The binder, a nanobody, covered a largely helical surface of a DUF4878 domain-containing protein from Neisseriaceae. All structures and outcomes here were computed rather than measured, with binding predicted from a model's assessment of the interface.

Target: MHKMFKWLAVAVVSGVLAACGGGGGSSPESAAKTFVEKSYQGDADAVVAMIHIPEEDKKPGVEEVISGKIKAGVAEQKDYAEKQNGVAEITTEPAQVSPNDSKRATVNVQIKFKNDKTRQDRVRLIEVDGNWKINL

Starting nanobody: QVQLVESGGGMVQPGGSLRLSCAASGFNFKSNNMSWVRRAPGKGPEWVSSIRFFPPSPLYADSVKGRFTISRDNAKNTLYLQMNSLKPEDTALYYCAKDRGDGRFASFDWGQGTQVTVSS

Predicted starting complex, target first:
Amino acid sequence: MHKMFKWLAVAVVSGVLAACGGGGGSSPESAAKTFVEKSYQGDADAVVAMIHIPEEDKKPGVEEVISGKIKAGVAEQKDYAEKQNGVAEITTEPAQVSPNDSKRATVNVQIKFKNDKTRQDRVRLIEVDGNWKINL
Amino acid sequence: QVQLVESGGGMVQPGGSLRLSCAASGFNFKSNNMSWVRRAPGKGPEWVSSIRFFPPSPLYADSVKGRFTISRDNAKNTLYLQMNSLKPEDTALYYCAKDRGDGRFASFDWGQGTQVTVSS
Repeated sequence: MHKMFKWLAVAVVSGVLAACGGGGGSSPESAAKTFVEKSYQGDADAVVAMIHIPEEDKKPGVEEVISGKIKAGVAEQKDYAEKQNGVAEITTEPAQVSPNDSKRATVNVQIKFKNDKTRQDRVRLIEVDGNWKINL
Repeated sequence: QVQLVESGGGMVQPGGSLRLSCAASGFNFKSNNMSWVRRAPGKGPEWVSSIRFFPPSPLYADSVKGRFTISRDNAKNTLYLQMNSLKPEDTALYYCAKDRGDGRFASFDWGQGTQVTVSS
């Protein structure tokens, strides 16, 4: 596990090679960045739209429970960002693709706020029909 | 095998208080996020509150914010919901749920529930 190395690599430009996947919305890094960006902007509808919901979880009632939890979490992240004078920068580490499933990946996302506070979010993703969606 | 056993429900008048408990076993409680979900008569499930295992950070539905407090005791493998200023619309069967790391917590890992009835 390269947790300490990943932390240092986020501070190094070479560790942020944008060539992973080669496309905007078609890469796990791009999807993770957008997810975190929309979350801290308080755009709950955009965040819910990025979530992969397995067919078995699309039953009545269950979707509302998931959406309610997402809305609350997004509202908290927006409030936190406002208390830090806003988001200054969002950067991603290179995706860690699952060795057992090339359609599953994890991306560490670093958030720097305008008051110099930082957060790190770990985002799990799944590729569905060529598009990377959030696999919460 | 995951087991979640809720308790502490009952009948109270509007404005009253109840404290729900959920005894958990069959999984590593201290390494899992936990939630409360409720089901009012004739309605689908409604998310109430969640708490992360680390850092223990609570979230609340708007309908209960300021009135309900979620907490956990990892030494006792127990989740709590302190419910104050109860209203008739809080009448429901309350379930605790083990959150899956993939965001699907309305899954097979629900308890049997404990009934809360708020009426005059």

Numbering is sequential along each chain and follows no antibody scheme. Initially, the binder's framework residues Val37, Pro45 and Trp47 gathered around target Val65, with CDR2 and CDR3 adding contacts nearby. Each step made replacements in the template, the best design up to that point.

## Step 1: R52S/A106L

With R52S/A106L, predicted affinity rose, and the variant became the template. Binder position 52 in CDR2 had no stable contact as arginine or serine. In CDR3, Ala106 had grazed target Val62, whereas Leu106 grazed target Lys69 in a repositioned complex. These faint contacts explained little, and neither replacement was isolated.

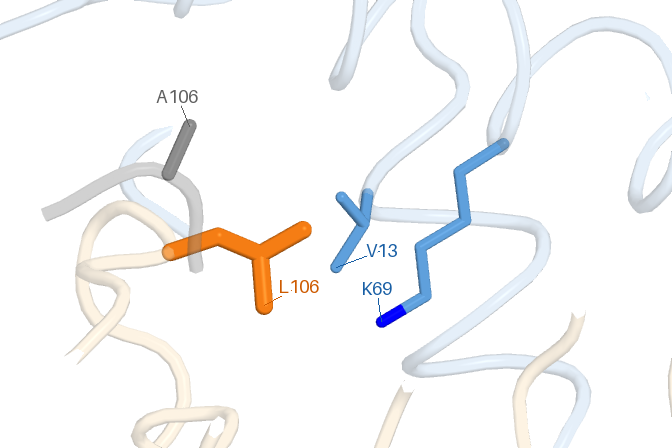
A106L near target Val13 and Lys69, with the old binder overlaid on the new pose, the old side chain gray, the new one orange and target residues blue. In every panel, a dashed line is a polar contact in that particular model; the text follows the consensus of the predictions, so the two can differ.

## Step 2: S52E/S57L

The modelled interface deteriorated with S52E/S57L, so the template stood. The binder moved, but neither CDR2 position engaged the target before or after, leaving the loss unexplained.

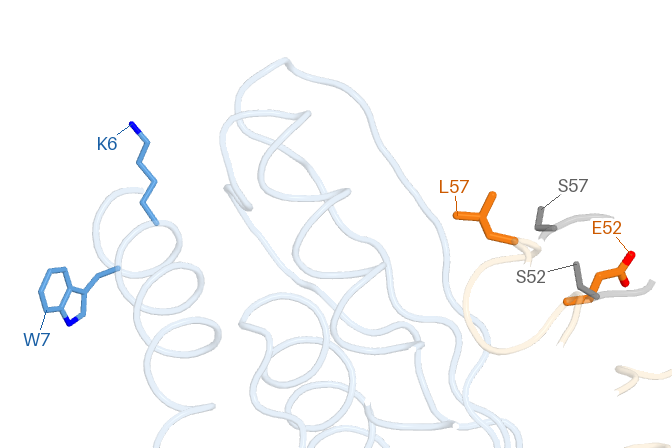
S52E/S57L with target Lys6 and Trp7.

## Step 3: F54D

F54D left predicted affinity about level and was not kept. Neither the aromatic ring nor the carboxylate at this CDR2 site held a lasting contact. Binder Arg104 gained a salt bridge to target Glu56, without evident benefit.

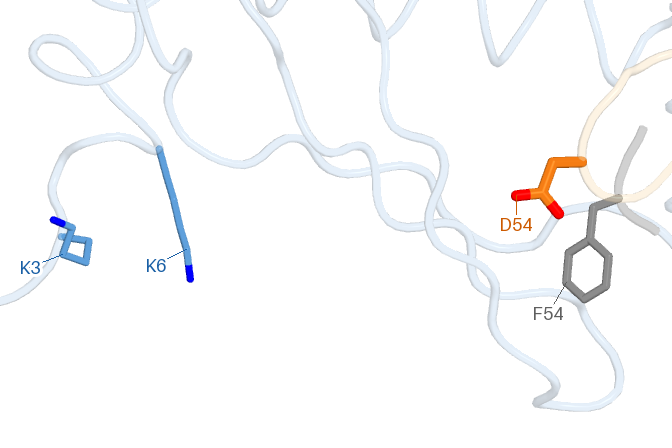
F54D with target Lys3 and Lys6.

## Step 4: F53P

After F53P, the modelled interface was neither better nor worse, and the template was retained. Although the binder settled differently, this CDR2 position stayed disengaged, which may be why it tolerated a rigid proline.

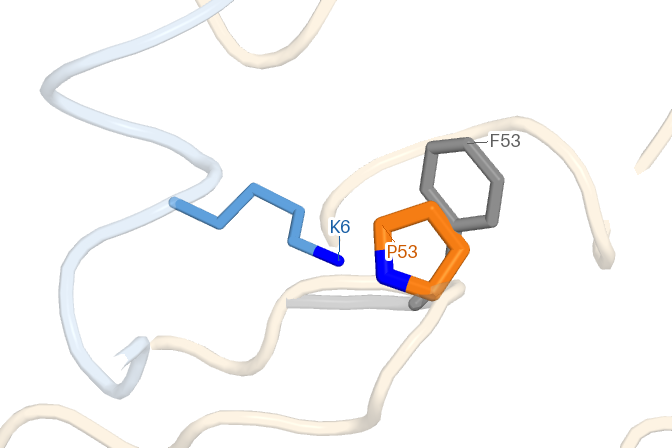
F53P with target Lys6.

## Step 5: F53M/G103A

Predicted affinity hardly changed with F53M/G103A, which was set aside. Binder Met53, like the phenylalanine, found no consistent partner. In CDR3, alanine gave up only a marginal contact between Gly103 and target Leu136, so there was apparently little to lose.

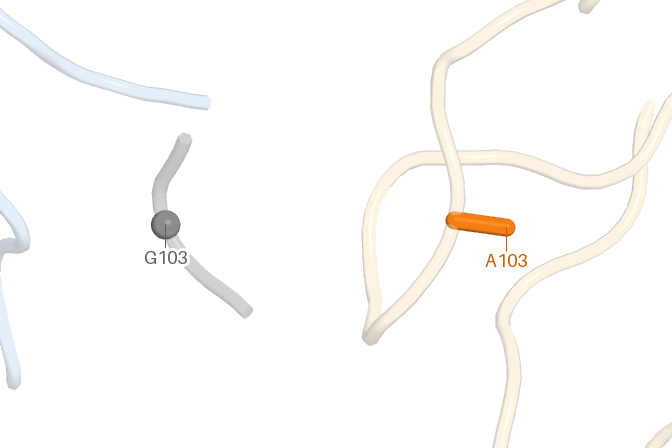
G103A, with the old binder overlaid on the new pose and no target residue near enough to draw.

## Step 6: P58T/R100D

P58T/R100D made no appreciable difference to predicted affinity and was not carried forward. In an altered pose, CDR2 Thr58 brushed target Glu76, whereas proline had lacked a partner. CDR3 Arg100 had formed a salt bridge with target Asp57, while Asp100 merely skimmed target Leu136. That bridge was perhaps dispensable, or its loss was offset.

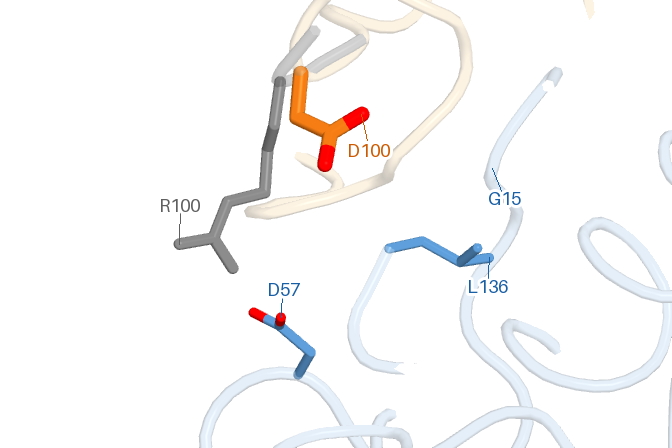
R100D with target Gly15, Asp57 and Leu136.

## Step 7: L59Q

L59Q caused a steep fall in predicted affinity and was discarded. Leu59 in CDR2 had lain against target Ala72, Gly73 and Glu76, and the variant could not be placed reliably. Alanine and glycine leave a shallow, nonpolar patch on a helix, which probably suited leucine better than a polar amide.

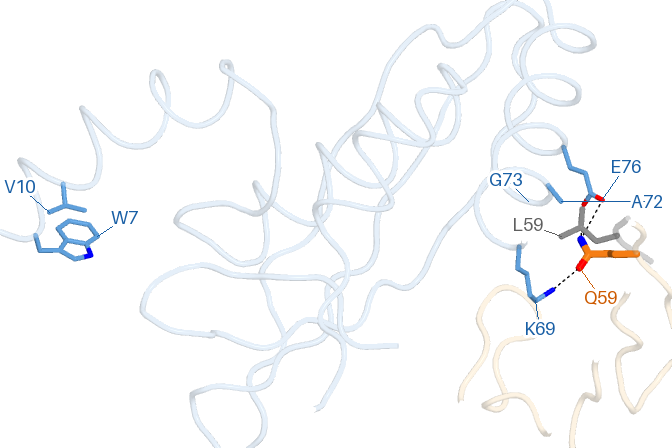
L59Q with target Ala72, Gly73 and Glu76.

## Step 8: S50W/P55W

With S50W/P55W, the modelled interface deteriorated, and the template remained. In CDR2, Trp50 pressed against target Lys69, which serine had only grazed, and Trp55 met target Trp7, where proline had been free. The binder moved, its Asp102 gaining a backbone hydrogen bond to target Arg104 and its own Arg104 pairing with target Glu56. The added contacts did not explain the loss, though the bulky rings may have forced a poorer fit.

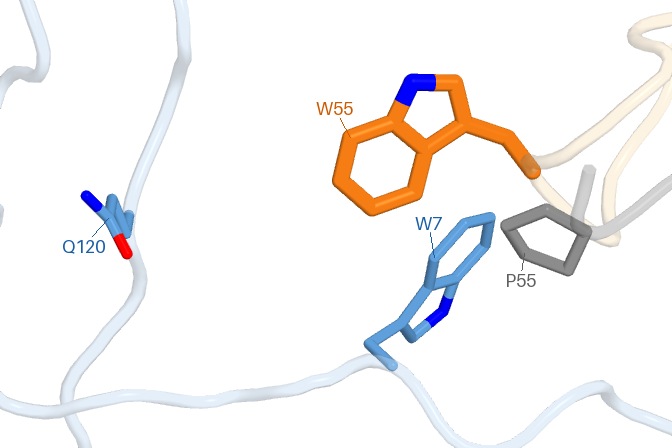
P55W with target Trp7 and Gln120, the old binder overlaid on the new pose.

## Step 9: P58T/F105G

P58T/F105G improved the modelled interface and became the template. Binder Thr58 again brushed target Glu76. CDR3 Phe105 had rested on target Ile53, Pro54, Asp57 and Ile66, while Gly105 only skimmed target His52, Pro54, Asn135 and Leu136. In the new pose, however, binder Gly103 made backbone hydrogen bonds to target Arg104 and Asn135, and binder Leu106 took over the contact with Ile66. Removing the ring plausibly let CDR3 reseat, although neither replacement was tested alone.

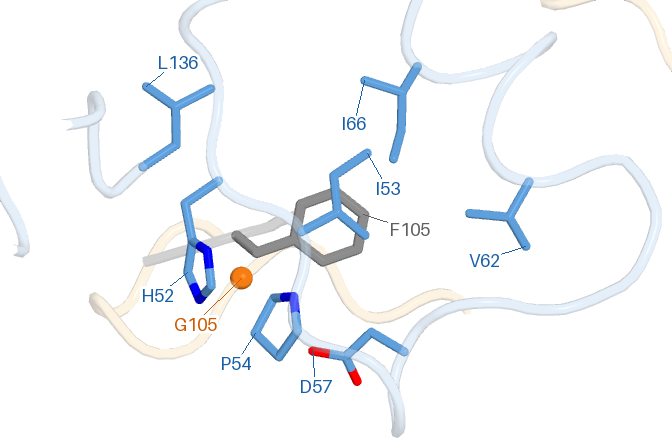
F105G with target His52, Ile53, Pro54, Asp57, Ile66 and Leu136.

## Step 10: L59Y/L106N

Predicted affinity fell sharply with L59Y/L106N, which was rejected. Binder Tyr59 kept leucine's contacts with target Gly73 and Glu76 but lost Ala72. Binder Asn106 traded nonpolar packing against target Ile66 for a backbone hydrogen bond to target Asp57, and the displaced binder lost its Gly103 hydrogen bonds. Either replacement could have been responsible.

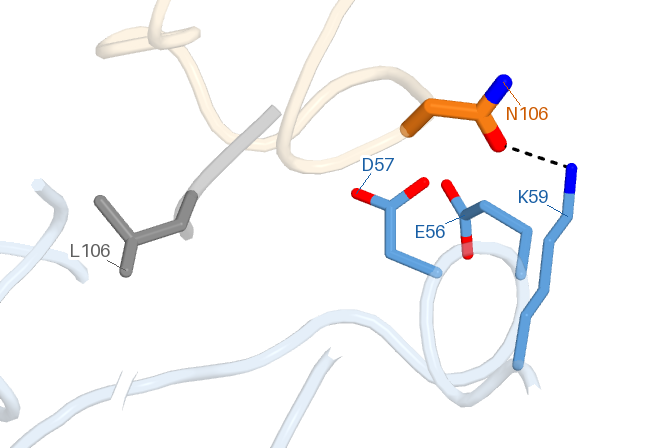
L106N with target Glu56, Asp57 and Lys59, the old binder overlaid on the new pose.

## Step 11: S50T/L59Y

S50T/L59Y made the modelled interface deteriorate severely and was dropped. Binder Ser50 had lightly touched target Lys69, and Leu59 had covered the patch around target Gly73, but the variant had no dependable pose. Tyrosine may be too large for that patch, though threonine could have contributed.

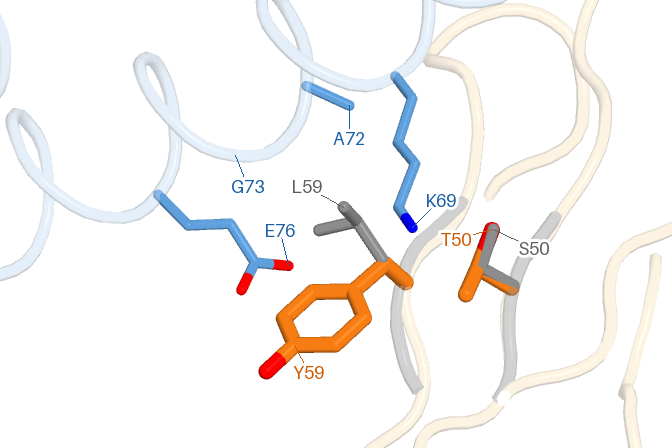
S50T/L59Y with target Lys69, Ala72, Gly73 and Glu76, the variant overlaid on the template's pose.

## Step 12: L106R

After L106R, predicted affinity fell, and the template kept leucine. Arginine left target Ile66 for a backbone hydrogen bond to target Glu56. Target Arg104 lost its bond to binder Gly103 and lay near the binder's own Arg104. Lost hydrophobic packing and charge repulsion probably outweighed new polar links from binder Lys65 and Ser107 to target Glu76 and Asp57, respectively.

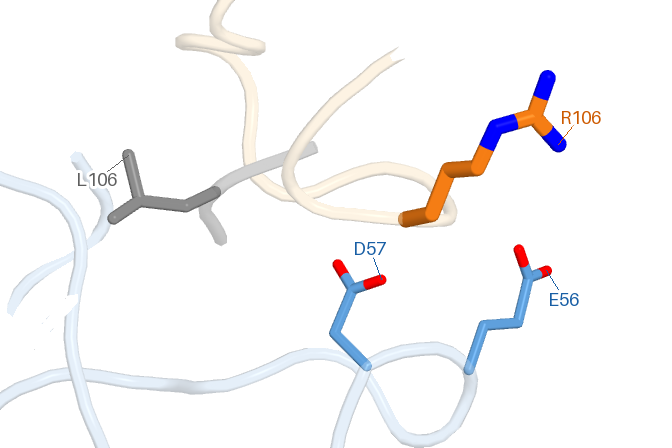
L106R with target Glu56 and Asp57, the old binder overlaid on the new pose.

## Step 13: G103Y

The modelled interface deteriorated with G103Y, which was not adopted. Glycine's backbone hydrogen bonds to target Arg104 and Asn135 gave way to glancing contacts with target Asn135 and Leu136 as the binder moved. The reseated CDR3 probably had no room for a ring here.

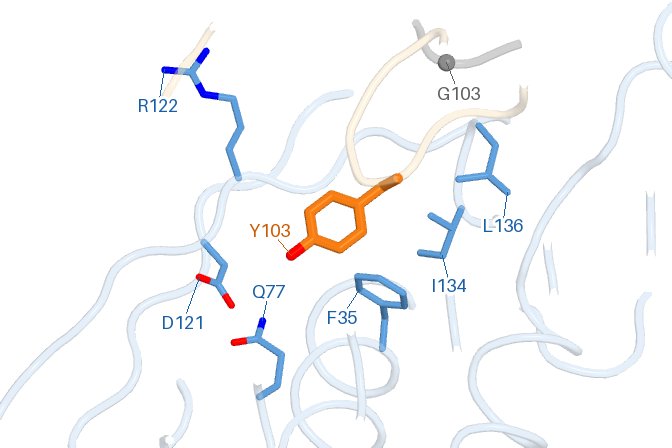
G103Y with target Phe35, Ile134 and Leu136, the old binder overlaid on the new pose.

## Step 14: D99Q

D99Q brought a large fall in predicted affinity, leaving the template in place. The salt bridge from CDR3 Asp99 to target Lys69 became a hydrogen bond, and the pose changed. A neutral amide could still reach the lysine, suggesting that the negative charge was what mattered.

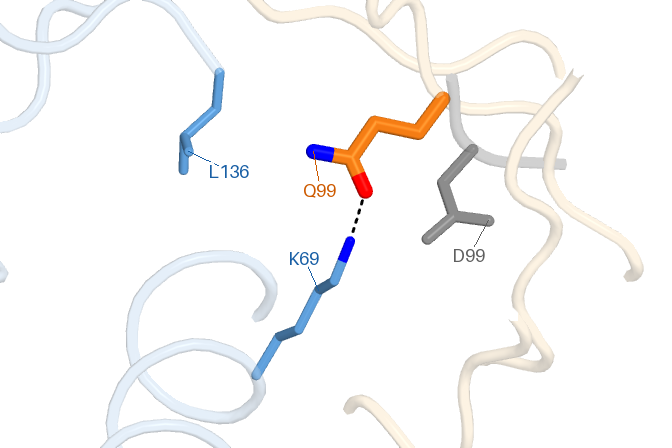
D99Q with target Lys69 and Leu136.

## Step 15: L59Y/D99G

With L59Y/D99G, predicted affinity fell far below that of the template, which was retained. No trustworthy pose emerged. The replacements removed both the leucine beside target Ala72 and the carboxylate paired with target Lys69, so their effects could not be separated.

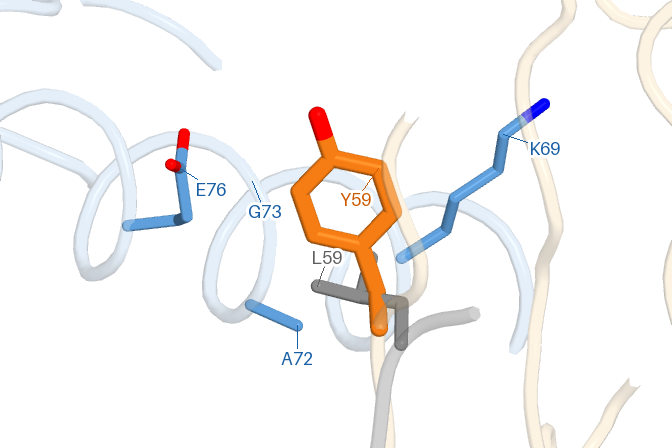
L59Y with target Lys69, Ala72, Gly73 and Glu76.

## Step 16: G103V

G103V lowered predicted affinity and was discarded. Valine leaned on target Lys69 in place of glycine's backbone hydrogen bonds. Binder Leu106 slid from target Ile66 to Val65, and binder Phe108 lost contact with Val65. Like tyrosine, the branched side chain seemed to unseat CDR3.

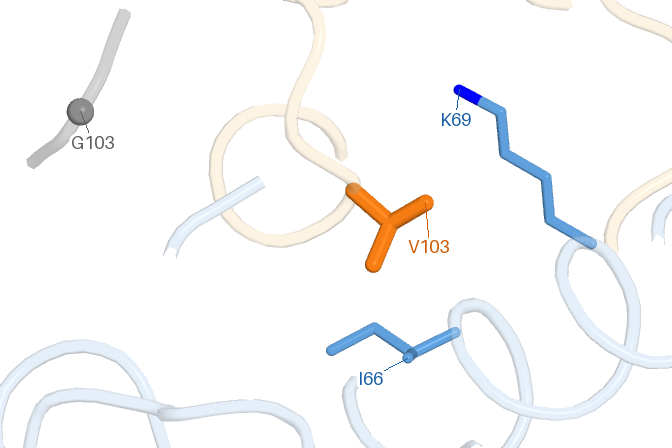
G103V with target Ile66 and Lys69, the old binder overlaid on the new pose.

## Step 17: T58L/G105D

Under T58L/G105D, the modelled interface deteriorated, and the template stood. Binder Leu58 lost threonine's light contact with target Glu76. Binder Asp105 sat against target Leu136, which glycine had only skimmed, and the binder's Gly103 hydrogen bonds vanished as it moved. A side chain at 105 may have crowded the loop, but this was not isolated.

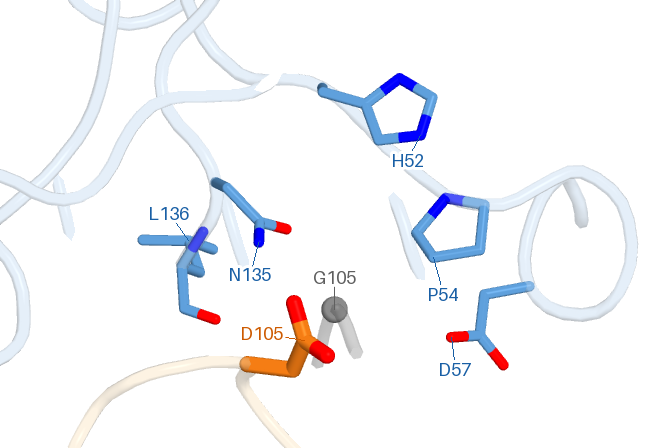
G105D with target His52, Pro54, Asp57, Asn135 and Leu136.

## Step 18: D99E

Predicted affinity rose with D99E, which became the template. Glutamate preserved the salt bridge to target Lys69. Binder Arg104 gained a bridge to target Glu56, while binder Phe108 left target Val65. The extra methylene may have let CDR3 sit more comfortably while keeping the charge pair.

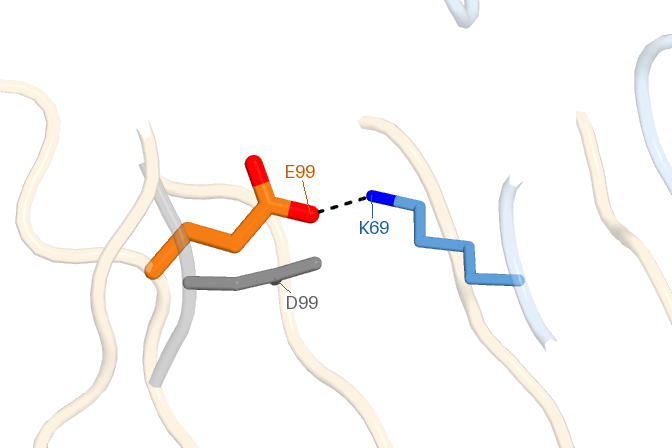
D99E with target Lys69, the old binder overlaid on the new pose.

## What the predictions favored

The best design, from step 18, carried R52S/P58T/D99E/F105G/A106L. Its interface was confidently modelled, and its predicted affinity was far above that of the start.

Final nanobody: QVQLVESGGGMVQPGGSLRLSCAASGFNFKSNNMSWVRRAPGKGPEWVSSISFFPPSTLYADSVKGRFTISRDNAKNTLYLQMNSLKPEDTALYYCAKERGDGRGLSFDWGQGTQVTVSS

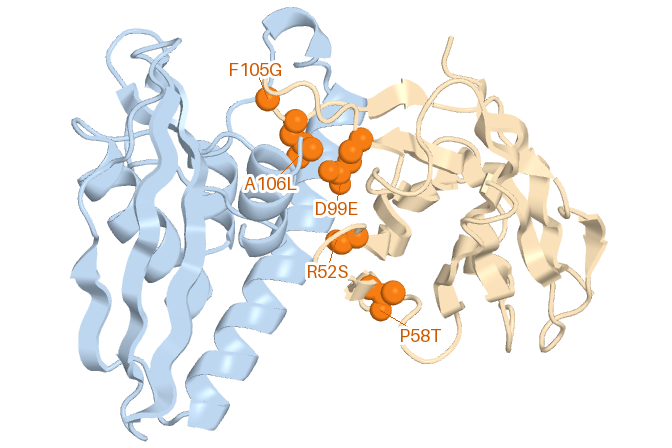
The final complex, with the target pale blue, the binder pale orange and side chains that differ from the start as orange spheres.

Along the target helix, the predictions favored an acid at binder position 99 opposite Lys69, glutamate more than aspartate, flanked by nonpolar packing. Binder Leu59 covered target Gly73 and Glu76, and binder Leu106 met target Ile51 and Ile66. Framework Val37, Pro45, Trp47 and Trp110 surrounded target Val65 but were never varied.

Beside the helix, the predictions favored glycine at binder positions 103 and 105, whose backbones bonded to target Asn135. Binder Arg100 and Arg104 paired with target Asp57 and Glu56, although neither bridge was shown to be necessary.

The predictions disfavored losing the charge at binder position 99, polar replacements for Leu59 or Leu106, and bulk at 103. Variants with tyrosine at 59 also fared poorly, though it always came with another replacement. Replacements at binder positions 53 and 54 offered no predicted gain.